The target was a bacterial arsenate reductase (glutaredoxin).

Target sequence: MSERIYHVLFLCTGNSARSILAESILNQLGHGRFVAHSAGSHPKGEVHPLALELLERNHLPTAGLRSKSWDEFAAPGAPALDFVFTVCDNAAGEVCPVWPGQPMTAHWGLEDPAEAEGDEAARKAMSAALRLLSHRIGLFLSLPLAKLDRLSLQSQLQGIGREAG

Starting minibinder sequence: QREWTPEELIAKMQEQIAKFYEMLERQLKKIEKLVKSGASKSKVLKSVEFTRKSIGNFRRFQEIALEMLKKLIEKQ

The predicted pose of the binder on its target:
Amino acid sequence: MSERIYHVLFLCTGNSARSILAESILNQLGHGRFVAHSAGSHPKGEVHPLALELLERNHLPTAGLRSKSWDEFAAPGAPALDFVFTVCDNAAGEVCPVWPGQPMTAHWGLEDPAEAEGDEAARKAMSAALRLLSHRIGLFLSLPLAKLDRLSLQSQLQGIGREAG
Amino acid sequence: QREWTPEELIAKMQEQIAKFYEMLERQLKKIEKLVKSGASKSKVLKSVEFTRKSIGNFRRFQEIALEMLKKLIEKQ
Repeated sequence: MSERIYHVLFLCTGNSARSILAESILNQLGHGRFVAHSAGSHPKGEVHPLALELLERNHLPTAGLRSKSWDEFAAPGAPALDFVFTVCDNAAGEVCPVWPGQPMTAHWGLEDPAEAEGDEAARKAMSAALRLLSHRIGLFLSLPLAKLDRLSLQSQLQGIGREAG
Repeated sequence: QREWTPEELIAKMQEQIAKFYEMLERQLKKIEKLVKSGASKSKVLKSVEFTRKSIGNFRRFQEIALEMLKKLIEKQ
């Protein structure tokens, strides 16, 4: 008997930094139990170079990362999702597709590391984003997902989004 | 995760219609504020295009949801 595999989608408007970092973190930390994805409502079309650099330096997976439209996860044949997390405030205010699988949703917004001015400030902001997302994903992975009822789980997921790390 | 029933899907689509009008109102108010504040033509037009994309997204998602509904009914 194989254990259940959870599908998780991280959303941000551009899908170039924050949601990319989250996808990479969960695919590593959730090994064997989770498949993470990311997408954007207005994808920039490329992954931010500093995000890729940071992931590689931290030995986090980068294969297959790409900036892509959330249409891919609403289309026929898309995987049924268990969870959808918005990681930027703009995405939280948008109307998402009706997702296959009736996933739970929660808002885990954080500041845009790409808005930092200057190479050093941008690297520092990317590192801060990686740390905050790693913390929140760690909290998520500690939840007894199979044991919590839907309302309690929803409350816990929303609480994680308020964690500052 | 769980499969949608037709009744759940219809209710979800109705909820999304209500949320879409709220979002559109917010986006139009943002454009109004930019115009009244004298923001650059480029900035205002960027906001208009963002709203146009949001409308397009919503239309496409309702069409996809209707196709999903059709398939759920065909399985009965």

All structures and binding changes described here were computed predictions rather than measurements.

## Trial 1: Positions 4, 19 and 23

With serine in place of Trp4, valine in place of Lys19 and arginine in place of Met23, the design was expected to be a far weaker binder than the starting baseline. No reliable complex emerged. The binder's Trp4 had rested against target Val98 and Gln102 and hydrogen-bonded to the Trp99 backbone, making its loss a plausible, though unisolated, cause.

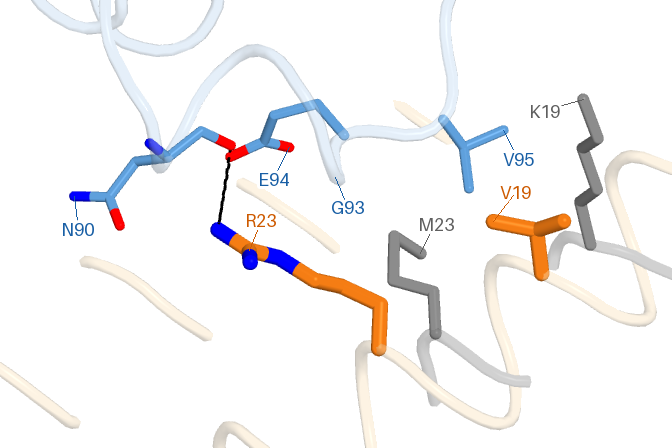
Arginine in place of Met23 and valine in place of Lys19 near target Asn90, Gly93, Glu94 and Val95, with old side chains gray, new ones orange and target residues blue. These views use one predicted model apiece and draw its polar contacts as dashes; only those that persist from model to model count as bonds in the text.

## Trial 2: Positions 2, 8 and 23

Histidine in place of Arg2, serine in place of Glu8 and threonine in place of Met23 gave a much weaker predicted binder. Positions 2 and 8 both lost hydrogen bonds to target Gln102, perhaps because the shorter side chains could not reach. Position 23 traded packing against target Glu94 for a bond to the Gly93 backbone.

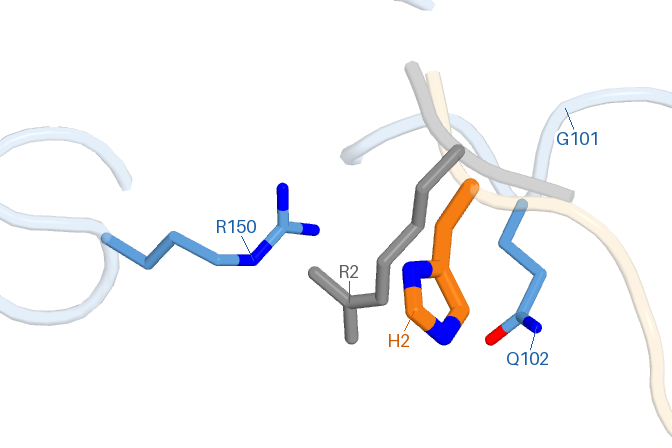
Histidine in place of Arg2, near target Gly101, Gln102 and Arg150.

## Trial 3: Position 61

Tyrosine in place of Phe61 left expected binding about the same. The ring still lay against target Trp70, Cys96 and Pro97, and added a hydrogen bond to Trp70, while binder Lys12 lost contact with target Val98. The mutation was not kept.

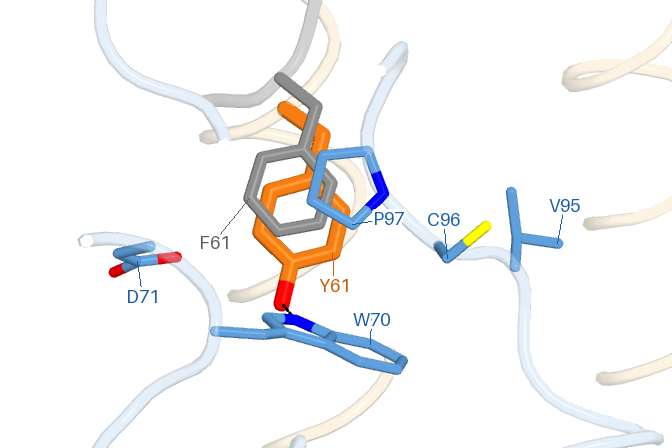
Tyrosine in place of Phe61, near target Trp70, Cys96 and Pro97.

## Trial 4: Position 1

Asparagine in place of Gln1 was expected to make a stronger binder, and this became the baseline. The shorter amide hydrogen-bonded to target Asp82 instead of the Ala80 backbone and also met Gly101. That fit apparently outweighed a lost contact between binder Ala65 and target Val98.

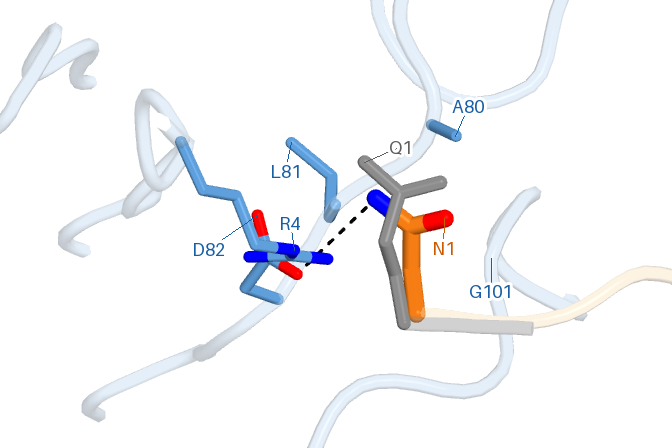
Asparagine in place of Gln1, near target Ala80, Asp82 and Gly101.

## Trial 5: Positions 23 and 64

Glutamine in place of Met23 and tryptophan in place of Ile64 produced a stronger predicted binder, and both were carried forward. Where isoleucine had touched only target Ala74, the broad indole also covered Asp71, Ala75 and Pro76. Binder Gln23 stayed against target Glu94 and added a hydrogen bond to the Val95 backbone. Either mutation could explain the gain.

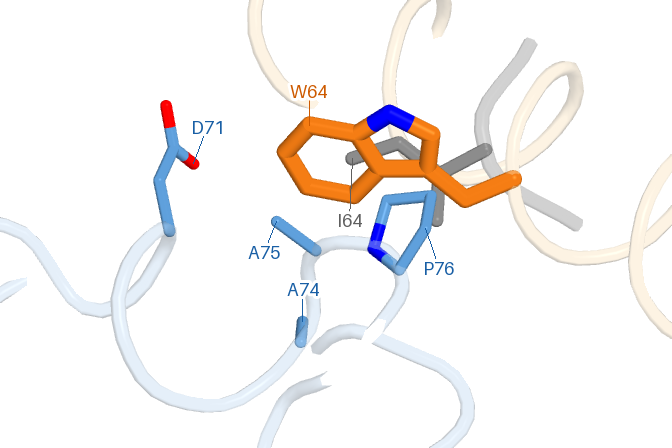
Tryptophan in place of Ile64, near target Asp71, Ala74, Ala75 and Pro76.

## Trial 6: Positions 2 and 50

With asparagine in place of Arg2 and alanine in place of Phe50, a far weaker binder was expected. Its placement was uncertain. In the baseline, Arg2 had hydrogen-bonded to target Gly101 and Gln102, and binder Phe50 had leaned on target Thr13 and His42, so shortening both may have loosened two separate footholds.

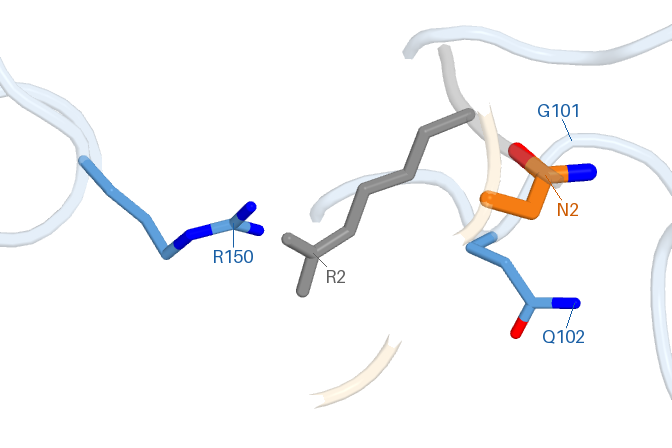
Asparagine in place of Arg2, near target Gly101, Gln102 and Arg150.

## Trial 7: Position 19

Arginine in place of Lys19 made for a weaker predicted binder. Arginine kept the positive charge and settled against target Val95, which lysine had only grazed, while binder Lys12 gained contact with target Val98. These contacts did not explain the decline.

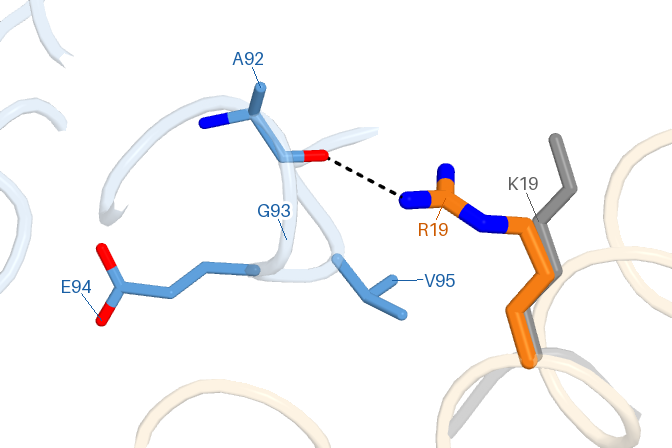
Arginine in place of Lys19, near target Ala92, Gly93, Glu94 and Val95.

## Trial 8: Positions 1 and 2

A variant with threonine in place of Asn1 and tyrosine in place of Arg2 was expected to be a much weaker binder. It could not be placed confidently. The original pair had hydrogen-bonded to target Asp82, Gly101 and Gln102, a polar network that a branched side chain and a bulky ring may have disturbed.

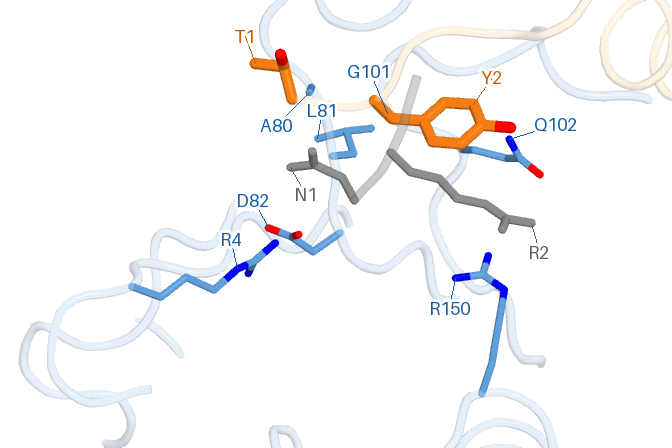
Threonine in place of Asn1 and tyrosine in place of Arg2, overlaid on the baseline pose near target Asp82, Gly101 and Gln102.

## Trial 9: Positions 1, 23 and 64

Glutamine in place of Asn1, serine in place of Gln23 and isoleucine in place of Trp64 yielded a far weaker predicted binder. Position 1 lost its backbone hydrogen bond to target Asp82, serine exchanged target Glu94 and Val95 for Gly93, and isoleucine only brushed Ala74. Together, these changes probably undid the earlier gains.

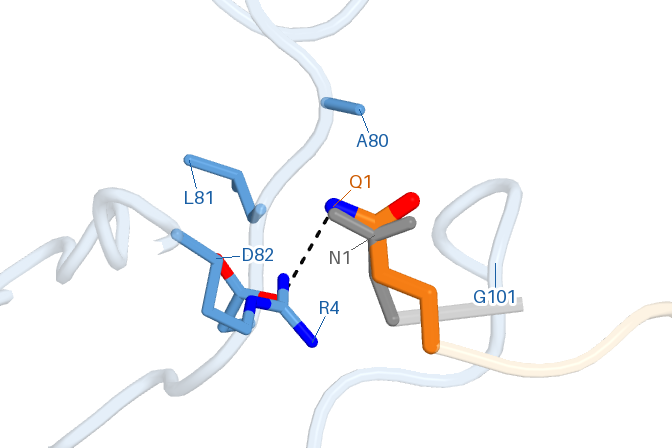
Glutamine in place of Asn1, near target Ala80, Asp82 and Gly101.

## Trial 10: Positions 16, 53 and 61

Histidine in place of Gln16, arginine in place of Lys53 and tryptophan in place of Phe61 were expected to make a much weaker binder. Position 53 nearly lost target His42, though histidine added contact with target Val98 and tryptophan with Val95 and Asp71. The larger rings may have fitted poorly despite touching more residues.

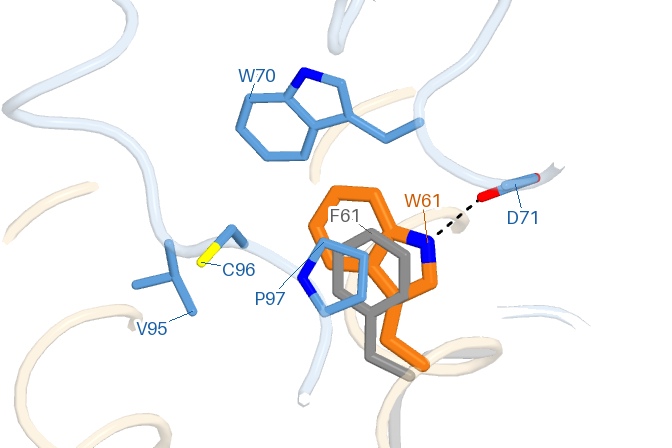
Tryptophan in place of Phe61, near target Trp70, Asp71 and Val95.

## Trial 11: Position 20

Histidine in place of Phe20 gave a far weaker predicted binder. Both rings only skimmed target Val95, but binder Asn57 and Phe58 lost their respective contacts with target Ser41 and Val95, even as binder Lys12 and Lys19 gained others. The hydrophobic phenylalanine may have helped hold the binder's helices in position.

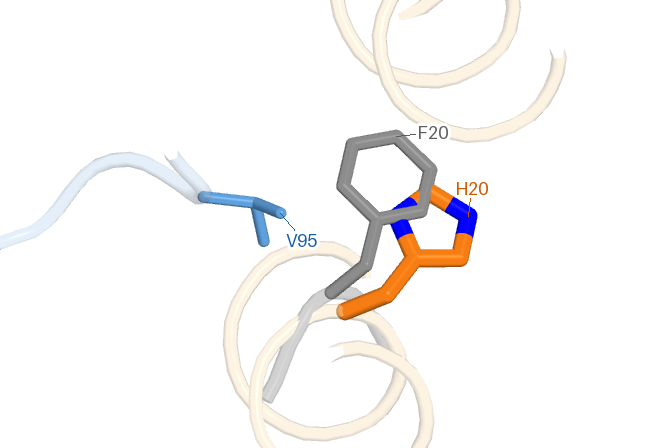
Histidine in place of Phe20, near target Val95.

## Trial 12: Positions 4 and 57

With leucine in place of Trp4 and methionine in place of Asn57, the design was expected to be a much weaker binder. No dependable structure of the complex resulted. Neither new side chain could donate the hydrogen bonds previously made to the backbone of target Trp99 and Ser41, a possible reason for the drop.

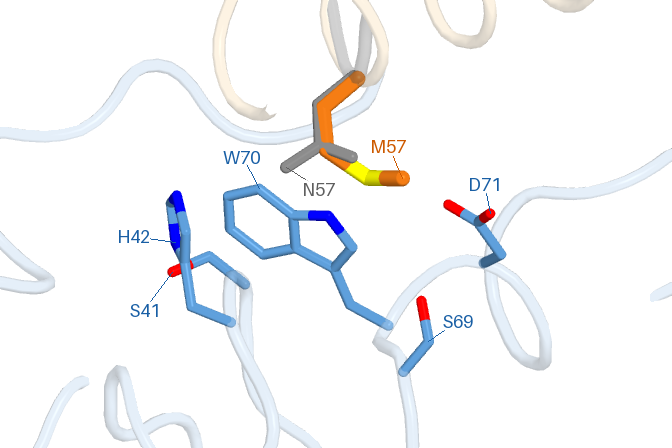
Methionine in place of Asn57, overlaid on the baseline pose near target Ser41, His42 and Trp70.

## Trial 13: Positions 19, 27 and 61

Arginine in place of Lys19, glutamate in place of Gln27 and histidine in place of Phe61 gave a stronger predicted binder, and all three entered the baseline. Histidine stayed against target Trp70 and Pro97, gave up Cys96 and hydrogen-bonded to Asp71, suggesting that a compact polar ring suited this spot. Binder Arg19, Ser54 and Met68 gained contacts with target Val95, His42 and Val98, respectively.

Arg19 alone had been unfavorable, and binder Glu27 sat near the like-charged target Glu94. That made histidine a tempting explanation, but no variant isolated it.

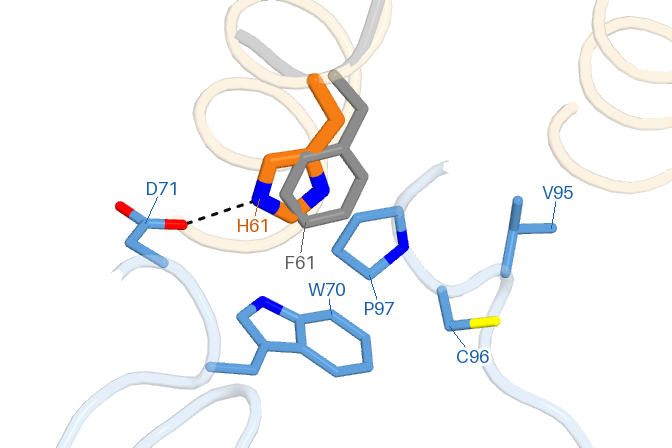
Histidine in place of Phe61, near target Trp70, Asp71 and Pro97.

## Trial 14: Positions 19, 61 and 64

Glutamine in place of Arg19, tryptophan in place of His61 and arginine in place of Trp64 were expected to yield a weaker binder. Glutamine scarcely reached target Val95, and position 61 lost target Trp70 and Asp71. The new arginine formed a salt bridge with Asp71 but gave up Ala74 and Pro76, so charge pairing apparently could not offset the combined losses.

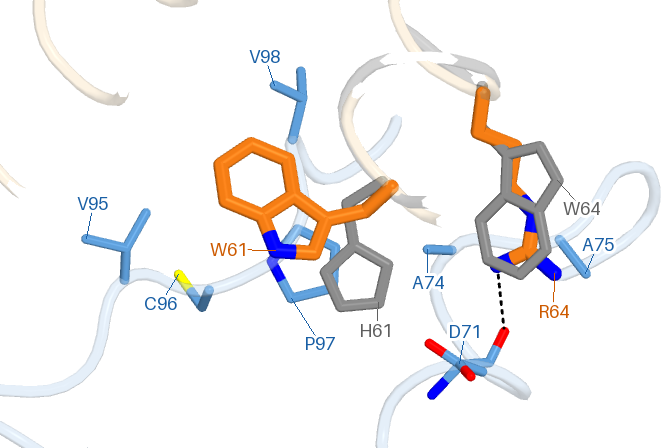
Tryptophan in place of His61 and arginine in place of Trp64, near target Asp71, Ala75 and Pro97.

## Trial 15: Position 53

With asparagine in place of Lys53, predicted binding was essentially unchanged, and the baseline stood. The shorter side chain hardly met target His42, and binder Phe50 lost its backbone bond to that residue, suggesting that these particular contacts contributed little.

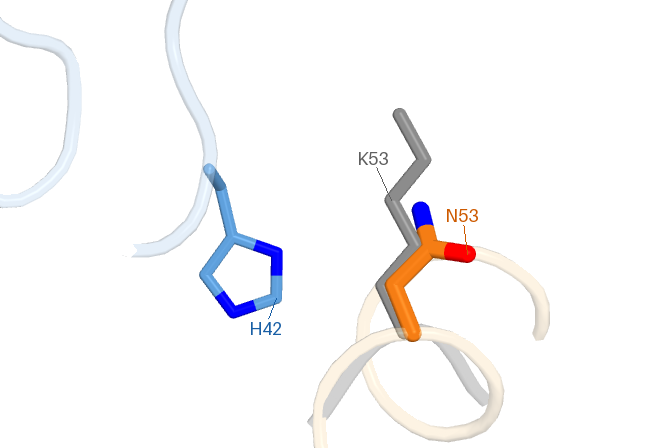
Asparagine in place of Lys53, near target His42.

## Trial 16: Positions 61, 64 and 68

Glutamine in place of His61, leucine in place of Trp64 and arginine in place of Met68 led to a weaker predicted binder. Glutamine lost target Trp70 and Asp71, and leucine reached only Ala74. New hydrogen bonds to the backbone of target Val95 and Val98 seemingly did not make up for the lost packing.

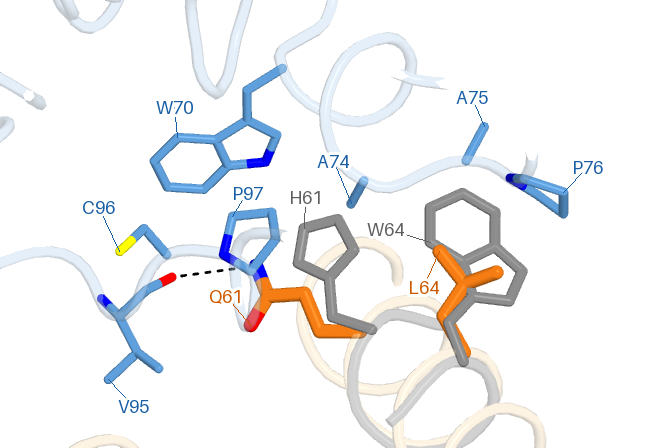
Glutamine in place of His61 and leucine in place of Trp64, near target Trp70, Ala74 and Pro97.

## Trial 17: Positions 1 and 61

With arginine in place of both Asn1 and His61, a far weaker binder was expected. Binder Arg1 formed a salt bridge with target Asp82 but approached target Arg4, which may have repelled it. Binder Arg61 lost the contacts with target Trp70 and Asp71.

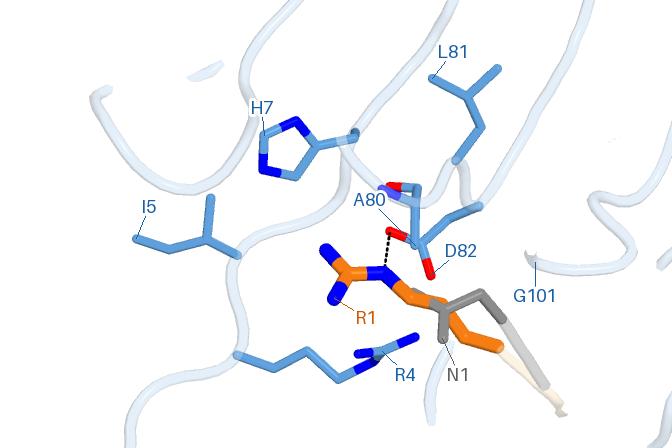
Arginine in place of Asn1, near target Arg4, Ala80 and Asp82.

## What the predictions favored

The best design came from trial 13 and was expected to be a far stronger binder than the start. It carried Asn1, Arg19, Gln23, Glu27, His61 and Trp64.

Final sequence: NREWTPEELIAKMQEQIARFYEQLERELKKIEKLVKSGASKSKVLKSVEFTRKSIGNFRRHQEWALEMLKKLIEKQ

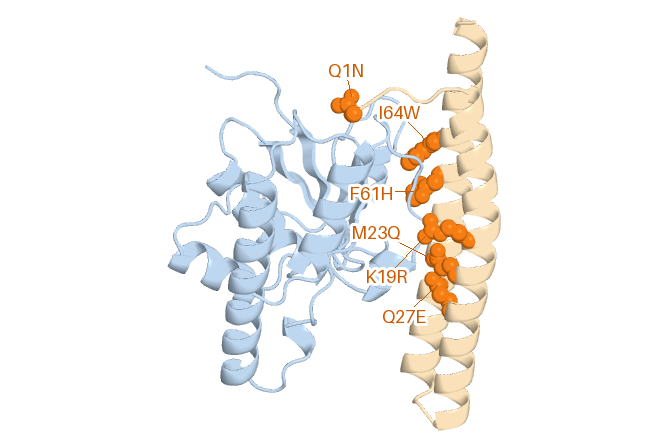
The final complex, with the target pale blue, the binder pale orange and side chains that differ from the start as orange spheres.

At the binder's N-terminus, the predictions favored a short amide at position 1 for target Asp82, with binder Arg2 and Trp4 engaging the target loop from Val98 to Gln102. On the first helix, they favored glutamines at 16 and 23, which bonded to the target backbone, and a hydrophobic ring at 20. On the second, the best combination set a compact polar ring at 61 beside target Trp70 and Asp71, and a broad aromatic at 64 across target Ala74 to Pro76.

The predictions disfavored histidine at 20, along with designs that shrank Trp4 or Trp64, replaced Arg2, or put arginine at 1 or tryptophan at 61. Most of these preferences came from combined mutations, so the individual assignments remained inferences.